# Side-chain replacements in a minibinder for a HigA antidote protein

The target was an addiction module antidote protein of the HigA family, the antitoxin half of a bacterial toxin–antitoxin pair. The site on it combined helical surfaces, bearing aromatic and acidic side chains, with the loop at the start of the chain. Every structure and binding outcome here came from computation, and none from measurement.

Target sequence: MTDFTTFETPAPHPGEHLREDYLPDYGLTAGALARAMGLKDRTRIERLIREKQPVTADTALRLARVFGTSADFWINLQTTHDLSKAAIAARDDLAKIQPLAPR

Starting minibinder, 78 residues: SKHPFYRNVNKDVGKYTLVEISRRRIVYLSDKETNLVYPIRYDLEKLSIESLIEEAKKYGLKLTEEEAKKILEIIKSA

Predicted structure:
Amino acid sequence: MTDFTTFETPAPHPGEHLREDYLPDYGLTAGALARAMGLKDRTRIERLIREKQPVTADTALRLARVFGTSADFWINLQTTHDLSKAAIAARDDLAKIQPLAPR
Amino acid sequence: SKHPFYRNVNKDVGKYTLVEISRRRIVYLSDKETNLVYPIRYDLEKLSIESLIEEAKKYGLKLTEEEAKKILEIIKSA
């Protein structure tokens, strides 16, 4: 069982993986990737690799088609980042919440 | 020669699936129960069962020795 209260740092944003591994490995610019994904311009990819926006379902599907991964890989990277970041930020507040009695 | 990135590895490691190994020396473990994906960084010069277990603790993961051994085997075969 994962214990979110023990996270030291957030898990990396999926944009880090895209920026540091995928783009260089394929020799792609953000613009080239946006075109391969069928996007109208590079803005979505630029914001993603700058970690200024999340991977959405639409983005995950397009990344999966271009790179041959599952869409779930990208979504679950995003979810892990979001949960770890929120757990760290709200640790004290979350500790005050008492679970309801199981039924 | 090796693929420049190791997508779709998808090998079983106890409670996890090892999904990908990156060029930055990160293994991505997907928890079979929750589907969350955890990046476990490793250092080639200090790669060991112990170092993998210690790194996983940063994300609250308690890898068994068998799980860490399997990850190490997969890294070395990639």

In the starting model, a binder strand running through Leu36, Val37 and Tyr38 lay along the target helix carrying Asn76 and Thr80. Nearby, the binder's Tyr28 met the target's His17, Phe73 and Leu77, while binder arginines paired with the target's Glu16, Asp21 and Asp25.

Each mutant was made from the best design so far, called the reference, and compared with it. All replacements were in the binder.

## F5W

We began in a binder loop, where Phe5, replaced here by tryptophan, rested against the target's Asp25 and Tyr26. The modelled interaction was essentially unchanged, and the starting design remained the reference. Trp5 kept both neighbors and also reached the target's Tyr22. There was evidently room for a larger ring, but filling it brought no clear benefit.

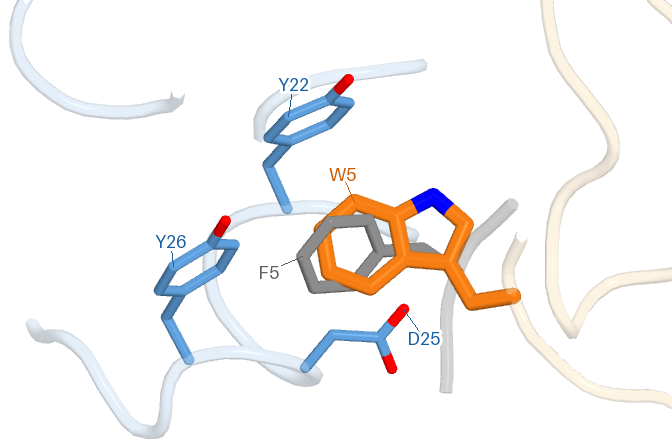
F5W beside the target's Tyr22, Asp25 and Tyr26, with the old side chain in gray, the new one in orange and target residues in blue. Here and below, any dashes link polar atoms that lie close in one sampled model; the description keeps to bonds found in a majority of the models.

## L36N and L61T

The binder's Leu36 nestled among the target's Phe4, Thr79, Thr80 and Leu83, whereas Leu61, in a loop, only grazed the target's Thr2. With both replaced, the modelled interaction got weaker, and the mutant was dropped.

Thr61 remained peripheral, but Asn36 hardly reached the partners that leucine had held. A polar amide is probably a poor match for this largely nonpolar patch, though the pair did not isolate that effect. A new salt bridge from the binder's Arg41 to the target's Glu16 did not compensate.

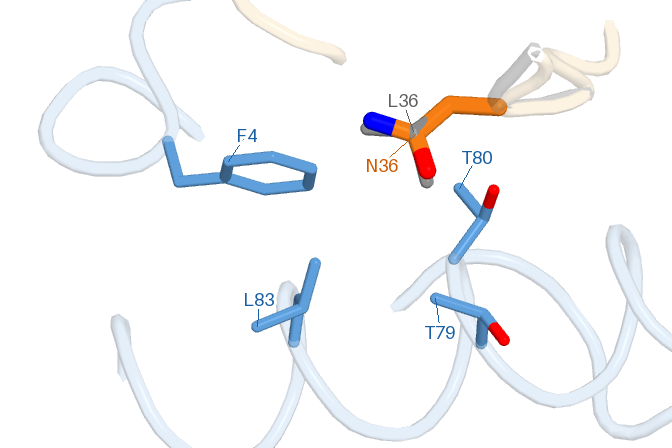
L36N with the target's Phe4, Thr79, Thr80 and Leu83.

## Y28N and Y59N

Next, two binder tyrosines became asparagines. Tyr28, on a strand, hydrogen-bonded to the target's His17 and lay against that residue, Phe73 and Leu77. Tyr59, on the first helix, touched the target's Phe7 and Ala11.

The modelled interaction became far weaker, so neither replacement was kept. The binder could no longer be placed reliably on the target. Asparagine can hydrogen-bond but lacks a ring's reach and broad face, which probably mattered at one or both positions.

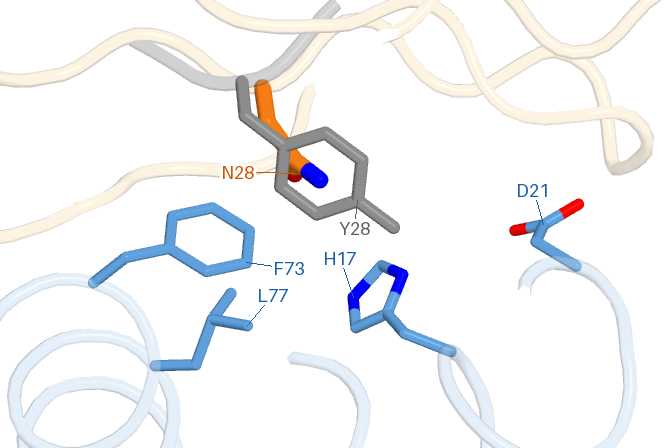
Y28N with the target's His17, Asp21, Phe73 and Leu77.

## N35G and V37I

Both positions lay on the strand alongside the target helix. The binder's Asn35 hydrogen-bonded through its backbone to the target's Asn76. Val37 did likewise to Thr80, while its side chain contacted the target's Phe73, Asn76 and Leu77.

The modelled interaction held about level, and the reference stayed. Both hydrogen bonds survived, and Ile37 had the same partners as valine. A bond made by the backbone can outlast the loss of a side chain, which may explain why glycine was tolerated.

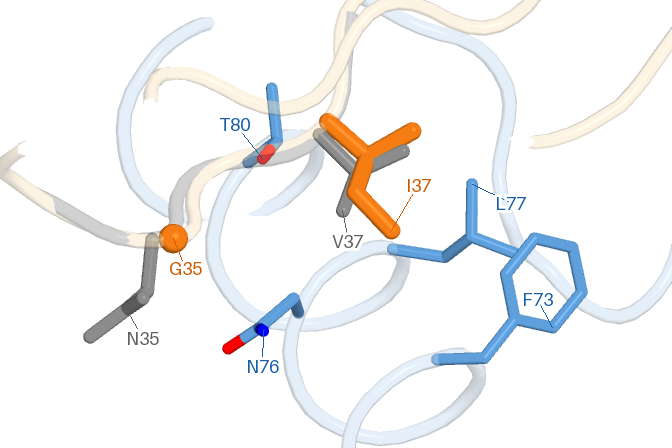
V37I and N35G with the target's Phe73, Asn76, Leu77 and Thr80.

## P4E and V37I

Isoleucine again replaced the binder's Val37, beside the target's Phe73, Asn76 and Leu77. This time it came with glutamate at Pro4, a loop residue that brushed the target's Asp25. No real change in the modelled interaction followed, and neither was retained. Glu4 found no lasting partner, and Ile37 again reproduced valine's contacts, suggesting that an extra carbon there offered little.

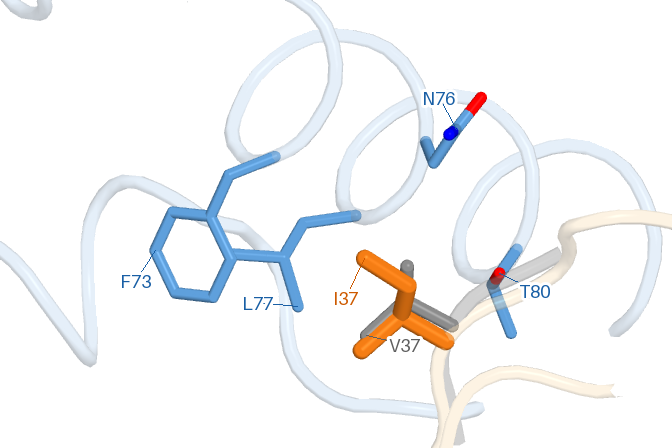
V37I with the target's Phe73, Asn76, Leu77 and Thr80.

## N35E and G60A

The binder's Asn35 held the target's Asn76 through its backbone, and Gly60 skimmed the target's Thr2, Asp3, Thr6 and Phe7 from a loop. Replacing them left the modelled interaction much as before, so the reference stood.

Ala60 settled against Thr6 and Phe7. Glu35 kept the backbone bond but brought a negative charge close to the target's Asp72. A small gain may have offset a small repulsion, or neither may have mattered.

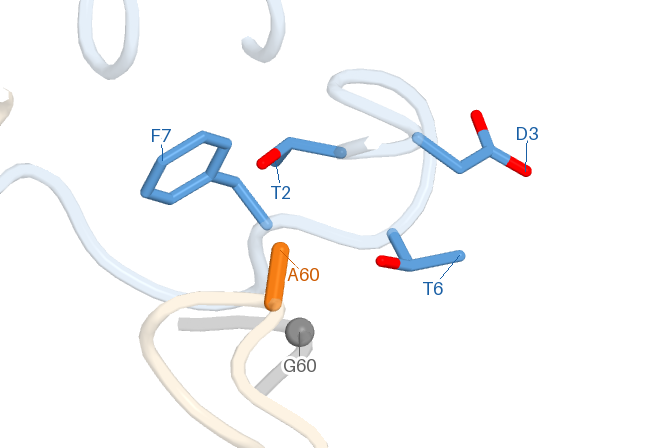
G60A with the target's Thr2, Asp3, Thr6 and Phe7.

## L72I

Leu72, in the binder's second helix, had no persistent contact with the target. Exchanging it for its isomer made the modelled interaction stronger, and this mutant became the reference.

Ile72 did not engage the target either, and elsewhere the binder's Arg7 lost contact with the target's Thr69. The contacts therefore did not explain the gain. Altered packing within the binder was one possibility.

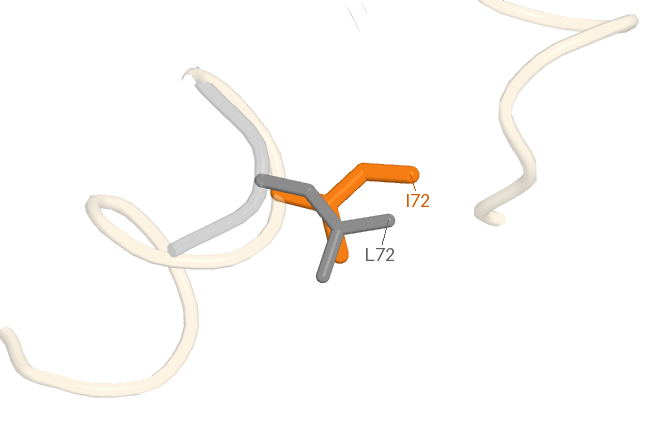
L72I, with no target residue near enough to be drawn.

## R24F and P39I

In a binder loop, Arg24 formed salt bridges with the target's Glu16 and Asp21 and leaned on its Glu20 and Asp21. The binder's Pro39 sat against the target's Pro12. This pair of replacements greatly weakened the modelled interaction and was discarded.

No dependable bound arrangement emerged. Phenylalanine could not offer the positive charge that suits an acidic patch, and losing proline may have loosened the strand. Either could have been responsible.

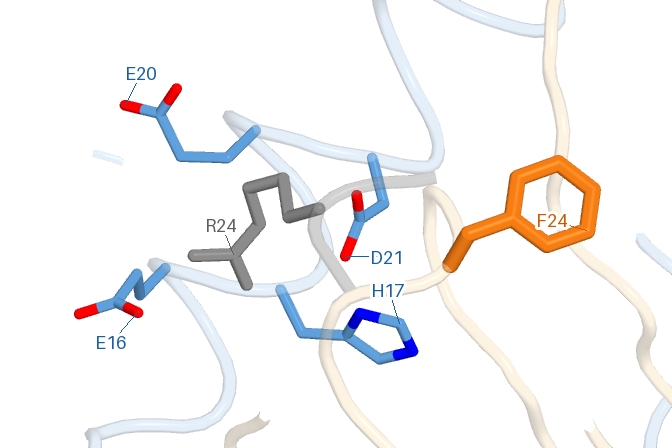
R24F, with the mutant laid onto the earlier design's pose, beside the target's Glu16, His17, Glu20 and Asp21.

## L36I and G60A

Here isoleucine replaced the binder's Leu36, amid the target's Phe4, Thr79, Thr80 and Leu83, and alanine replaced Gly60, which lightly touched the target's Thr6. The result was a much weaker modelled interaction, and the reference was retained.

Ala60 rested on Thr6. Ile36 contacted Thr2, Phe4 and Thr80 but lost Thr79 and Leu83. The binder's Val37 also lost the target's Phe73, and its Tyr38 came away from Thr80. Since G60A had been tolerated in an earlier pair, suspicion fell on L36I.

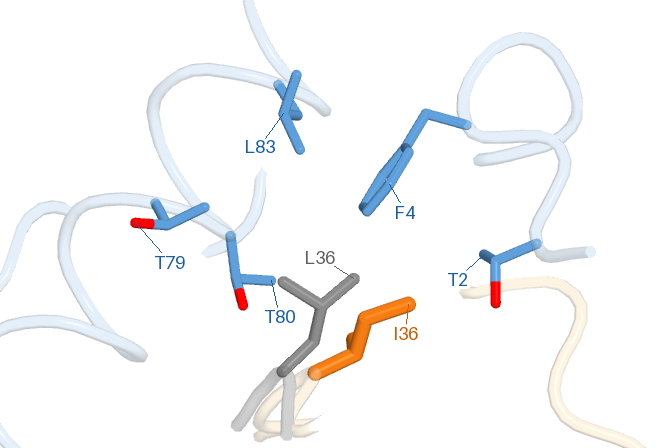
L36I with the target's Thr2, Phe4, Thr79, Thr80 and Leu83.

## S22R and Y28S

The binder's Ser22, on a strand, made only glancing contact with the target's His17 and Asp21. Tyr28 still hydrogen-bonded to His17 and lay against Phe73 and Leu77. The modelled interaction weakened in this mutant, which was set aside.

Arg22 gained a hydrogen bond to the target's Tyr22 and a salt bridge to its Asp25. Ser28, however, lost hold of the target, and the binder's Glu20 and Arg24 each gave up contacts. The missing ring probably outweighed arginine's new bonds, although arginine may itself have disturbed its neighbors.

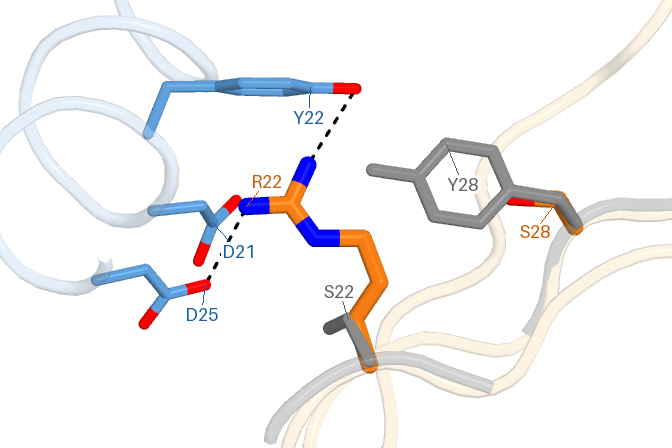
S22R and Y28S, with the old binder laid onto the new pose, beside the target's Asp21, Tyr22 and Asp25.

## S22N and V37T

The binder's Ser22, at the fringe of the target's His17 and Asp21, now became asparagine. Val37, against the target's Phe73, Asn76 and Leu77, became threonine. Together they strengthened the modelled interaction, and both joined L72I in the reference.

Asn22 lay against Asp21 and hydrogen-bonded to it, plausibly because it reached farther than serine. Thr37, shaped like valine but more polar, kept Asn76, Leu77 and the backbone bond to Thr80 while losing Phe73. Neither replacement was tested alone, so the credit could not be divided.

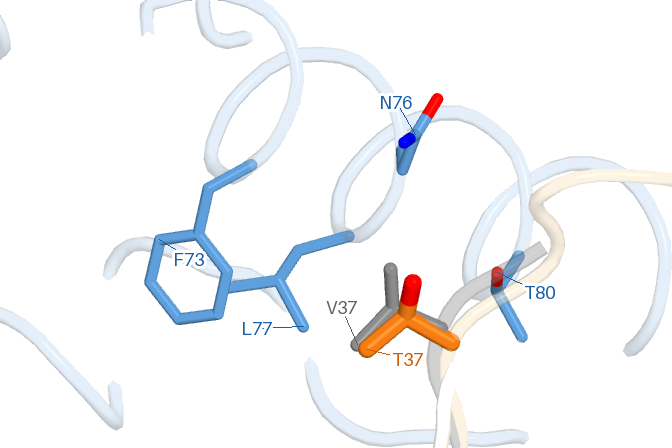
V37T with the target's Phe73, Asn76, Leu77 and Thr80.

## K2P and K15E

Lys2 and Lys15 occupied binder loops, and neither touched the target consistently. Once they were replaced, the modelled interaction grew stronger, and both replacements were carried forward.

The new residues also stayed clear of the target, but the binder shifted position. Its His3 met the target's Tyr26, and its Tyr6 lay against Tyr22 and hydrogen-bonded to Asp25, while the binder's Phe5 and Arg7 lost contacts. Any effect was presumably indirect, perhaps through a stiffer loop or altered charge.

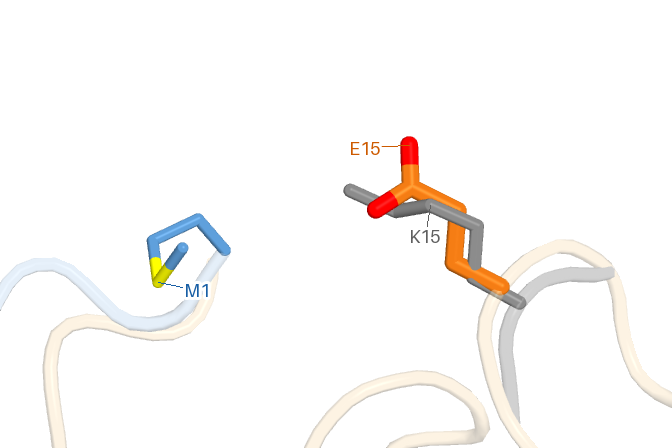
K15E with the target's Met1.

## I26E and Y28P

These replacements shared a binder strand. Ile26 just reached the target's His17, and Tyr28 engaged His17, Phe73 and Leu77. A large drop in the modelled interaction ruled the mutant out, and its position on the target became uncertain.

Proline removed the ring along with a backbone hydrogen-bond donor, which could disrupt a sheet. Glutamate added negative charge near an acidic surface. Their separate effects remained unknown.

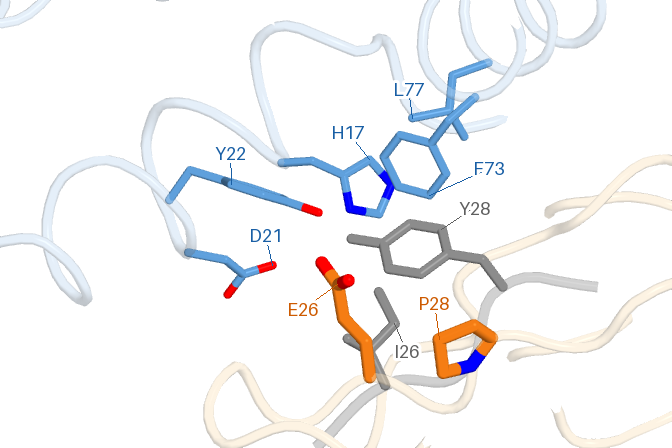
Y28P and I26E with the target's His17, Asp21, Tyr22, Phe73 and Leu77.

## I26L and D31E

On the same binder strand, Ile26 skirted the target's His17, and Asp31 hydrogen-bonded to the target's Thr2. The modelled interaction barely moved with these replacements, and the reference stayed in place.

Leu26 remained marginal. The longer Glu31 kept the bond to Thr2 and added others to the backbone of the target's Met1 and Thr2. Chain ends are often mobile, which may be why these extra contacts counted for little.

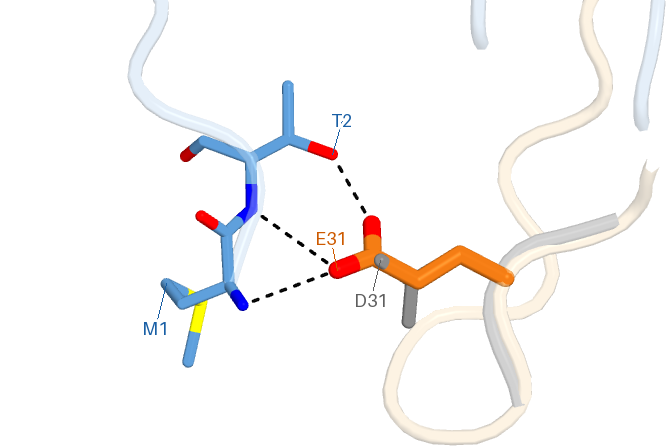
D31E with the target's Met1 and Thr2.

## L36I

Isoleucine was now introduced alone at the binder's Leu36, which still contacted the target's Phe4, Thr79, Thr80 and Leu83. The modelled interaction was far weaker, and leucine stayed.

Once more Ile36 lost Thr79 and Leu83, and the binder's Tyr38 came away from Thr80. Isoleucine branches closer to the backbone than leucine and probably could not fill the same space. Taken with the asparagine mutant, this suggested that the patch needed leucine's shape as well as its nonpolar character.

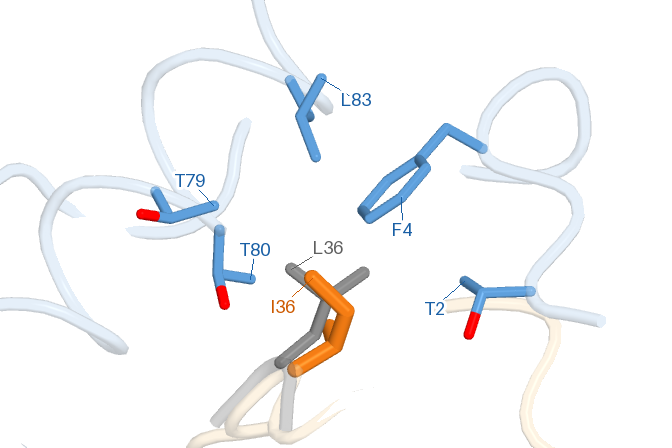
L36I with the target's Thr2, Phe4, Thr79, Thr80 and Leu83.

## Y59F

The binder's Tyr59 now lay against the target's Ala11 and Pro12, and this replacement removed only its hydroxyl. The modelled interaction weakened sharply, so tyrosine was kept.

Phe59 touched Thr9 and Ala11 but left Pro12, and the binder's Tyr6 lost the target's Tyr22 and Asp25. The hydroxyl had shown no hydrogen bond to the target, so the contacts did not fully explain such a large effect. It may have helped position the ring.

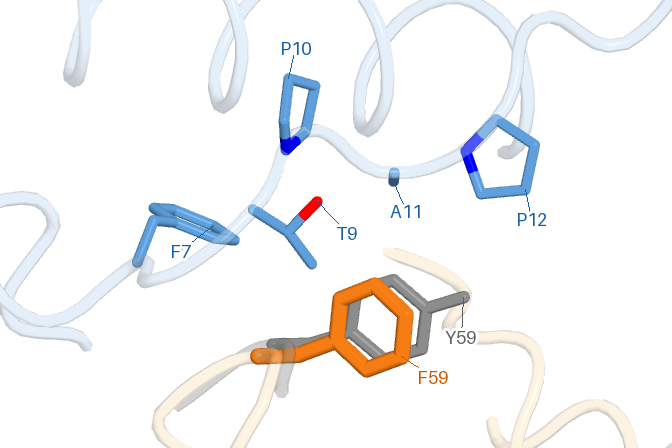
Y59F with the target's Phe7, Thr9, Pro10, Ala11 and Pro12.

## K57P

Lys57, in the binder's first helix, made slight contact with the target's Glu8. With proline there, the modelled interaction remained about the same, and the replacement was not adopted. Pro57 had no regular target partner, and the binder's Lys58 stopped resting on the target's Thr9. Proline often disturbs helices, but this position apparently tolerated it.

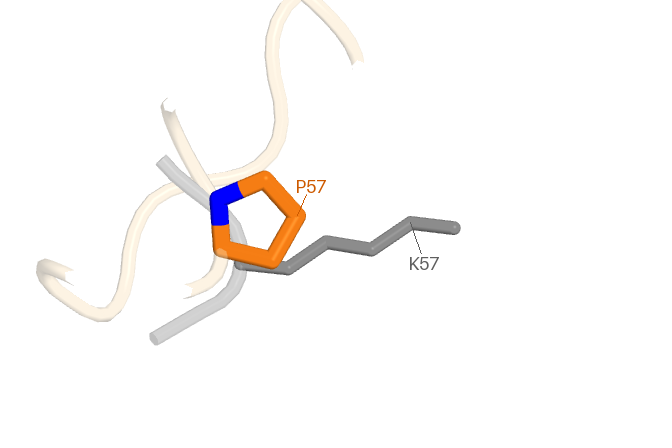
K57P, with no target residue close enough to be drawn.

## The resulting design

The best design carried K2P, K15E, S22N, V37T and L72I. Its modelled interaction was far stronger than that of the starting design, and its interface was predicted with confidence.

Final sequence: SPHPFYRNVNKDVGEYTLVEINRRRIVYLSDKETNLTYPIRYDLEKLSIESLIEEAKKYGLKLTEEEAKKIIEIIKSA

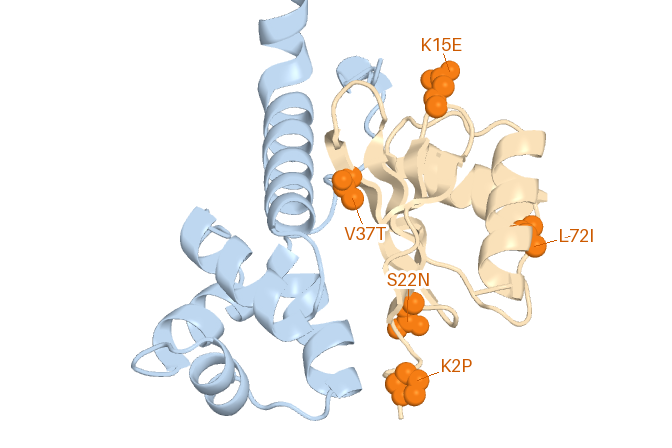
The whole final complex, with the target in pale blue, the binder in pale orange and side chains that differ from the start as orange spheres.

## What the predictions favored at this site

The predictions favored a binder strand with backbone hydrogen bonds from positions 35 and 37 to the target's Asn76 and Thr80. Position 35 tolerated very different side chains, and position 37 accepted valine, isoleucine or threonine, all branched near the backbone. Between them, position 36 called for leucine against the target's Phe4, Thr79, Thr80 and Leu83.

They also favored tyrosine at binder position 59, beside the target's Ala11 and Pro12, and at position 28, against His17, Phe73 and Leu77, although Tyr28 was only ever replaced in pairs. The target's acidic Glu16, Asp21 and Asp25 suited positive charges and hydrogen-bond donors, supplied in the final model by the binder's Arg25, Arg41, Asn22 and Tyr6.

The clearest replacements to avoid were isoleucine at position 36 and phenylalanine at 59, however conservative they looked. Paired replacements also argued against asparagine at 36, removing the ring at 28, and giving up Arg24 and Pro39 together. Extra contacts at the rim did little for predicted binding, whereas some changes away from the interface helped, so the predictions favored preserving the central side chains while exploring the rest of the binder.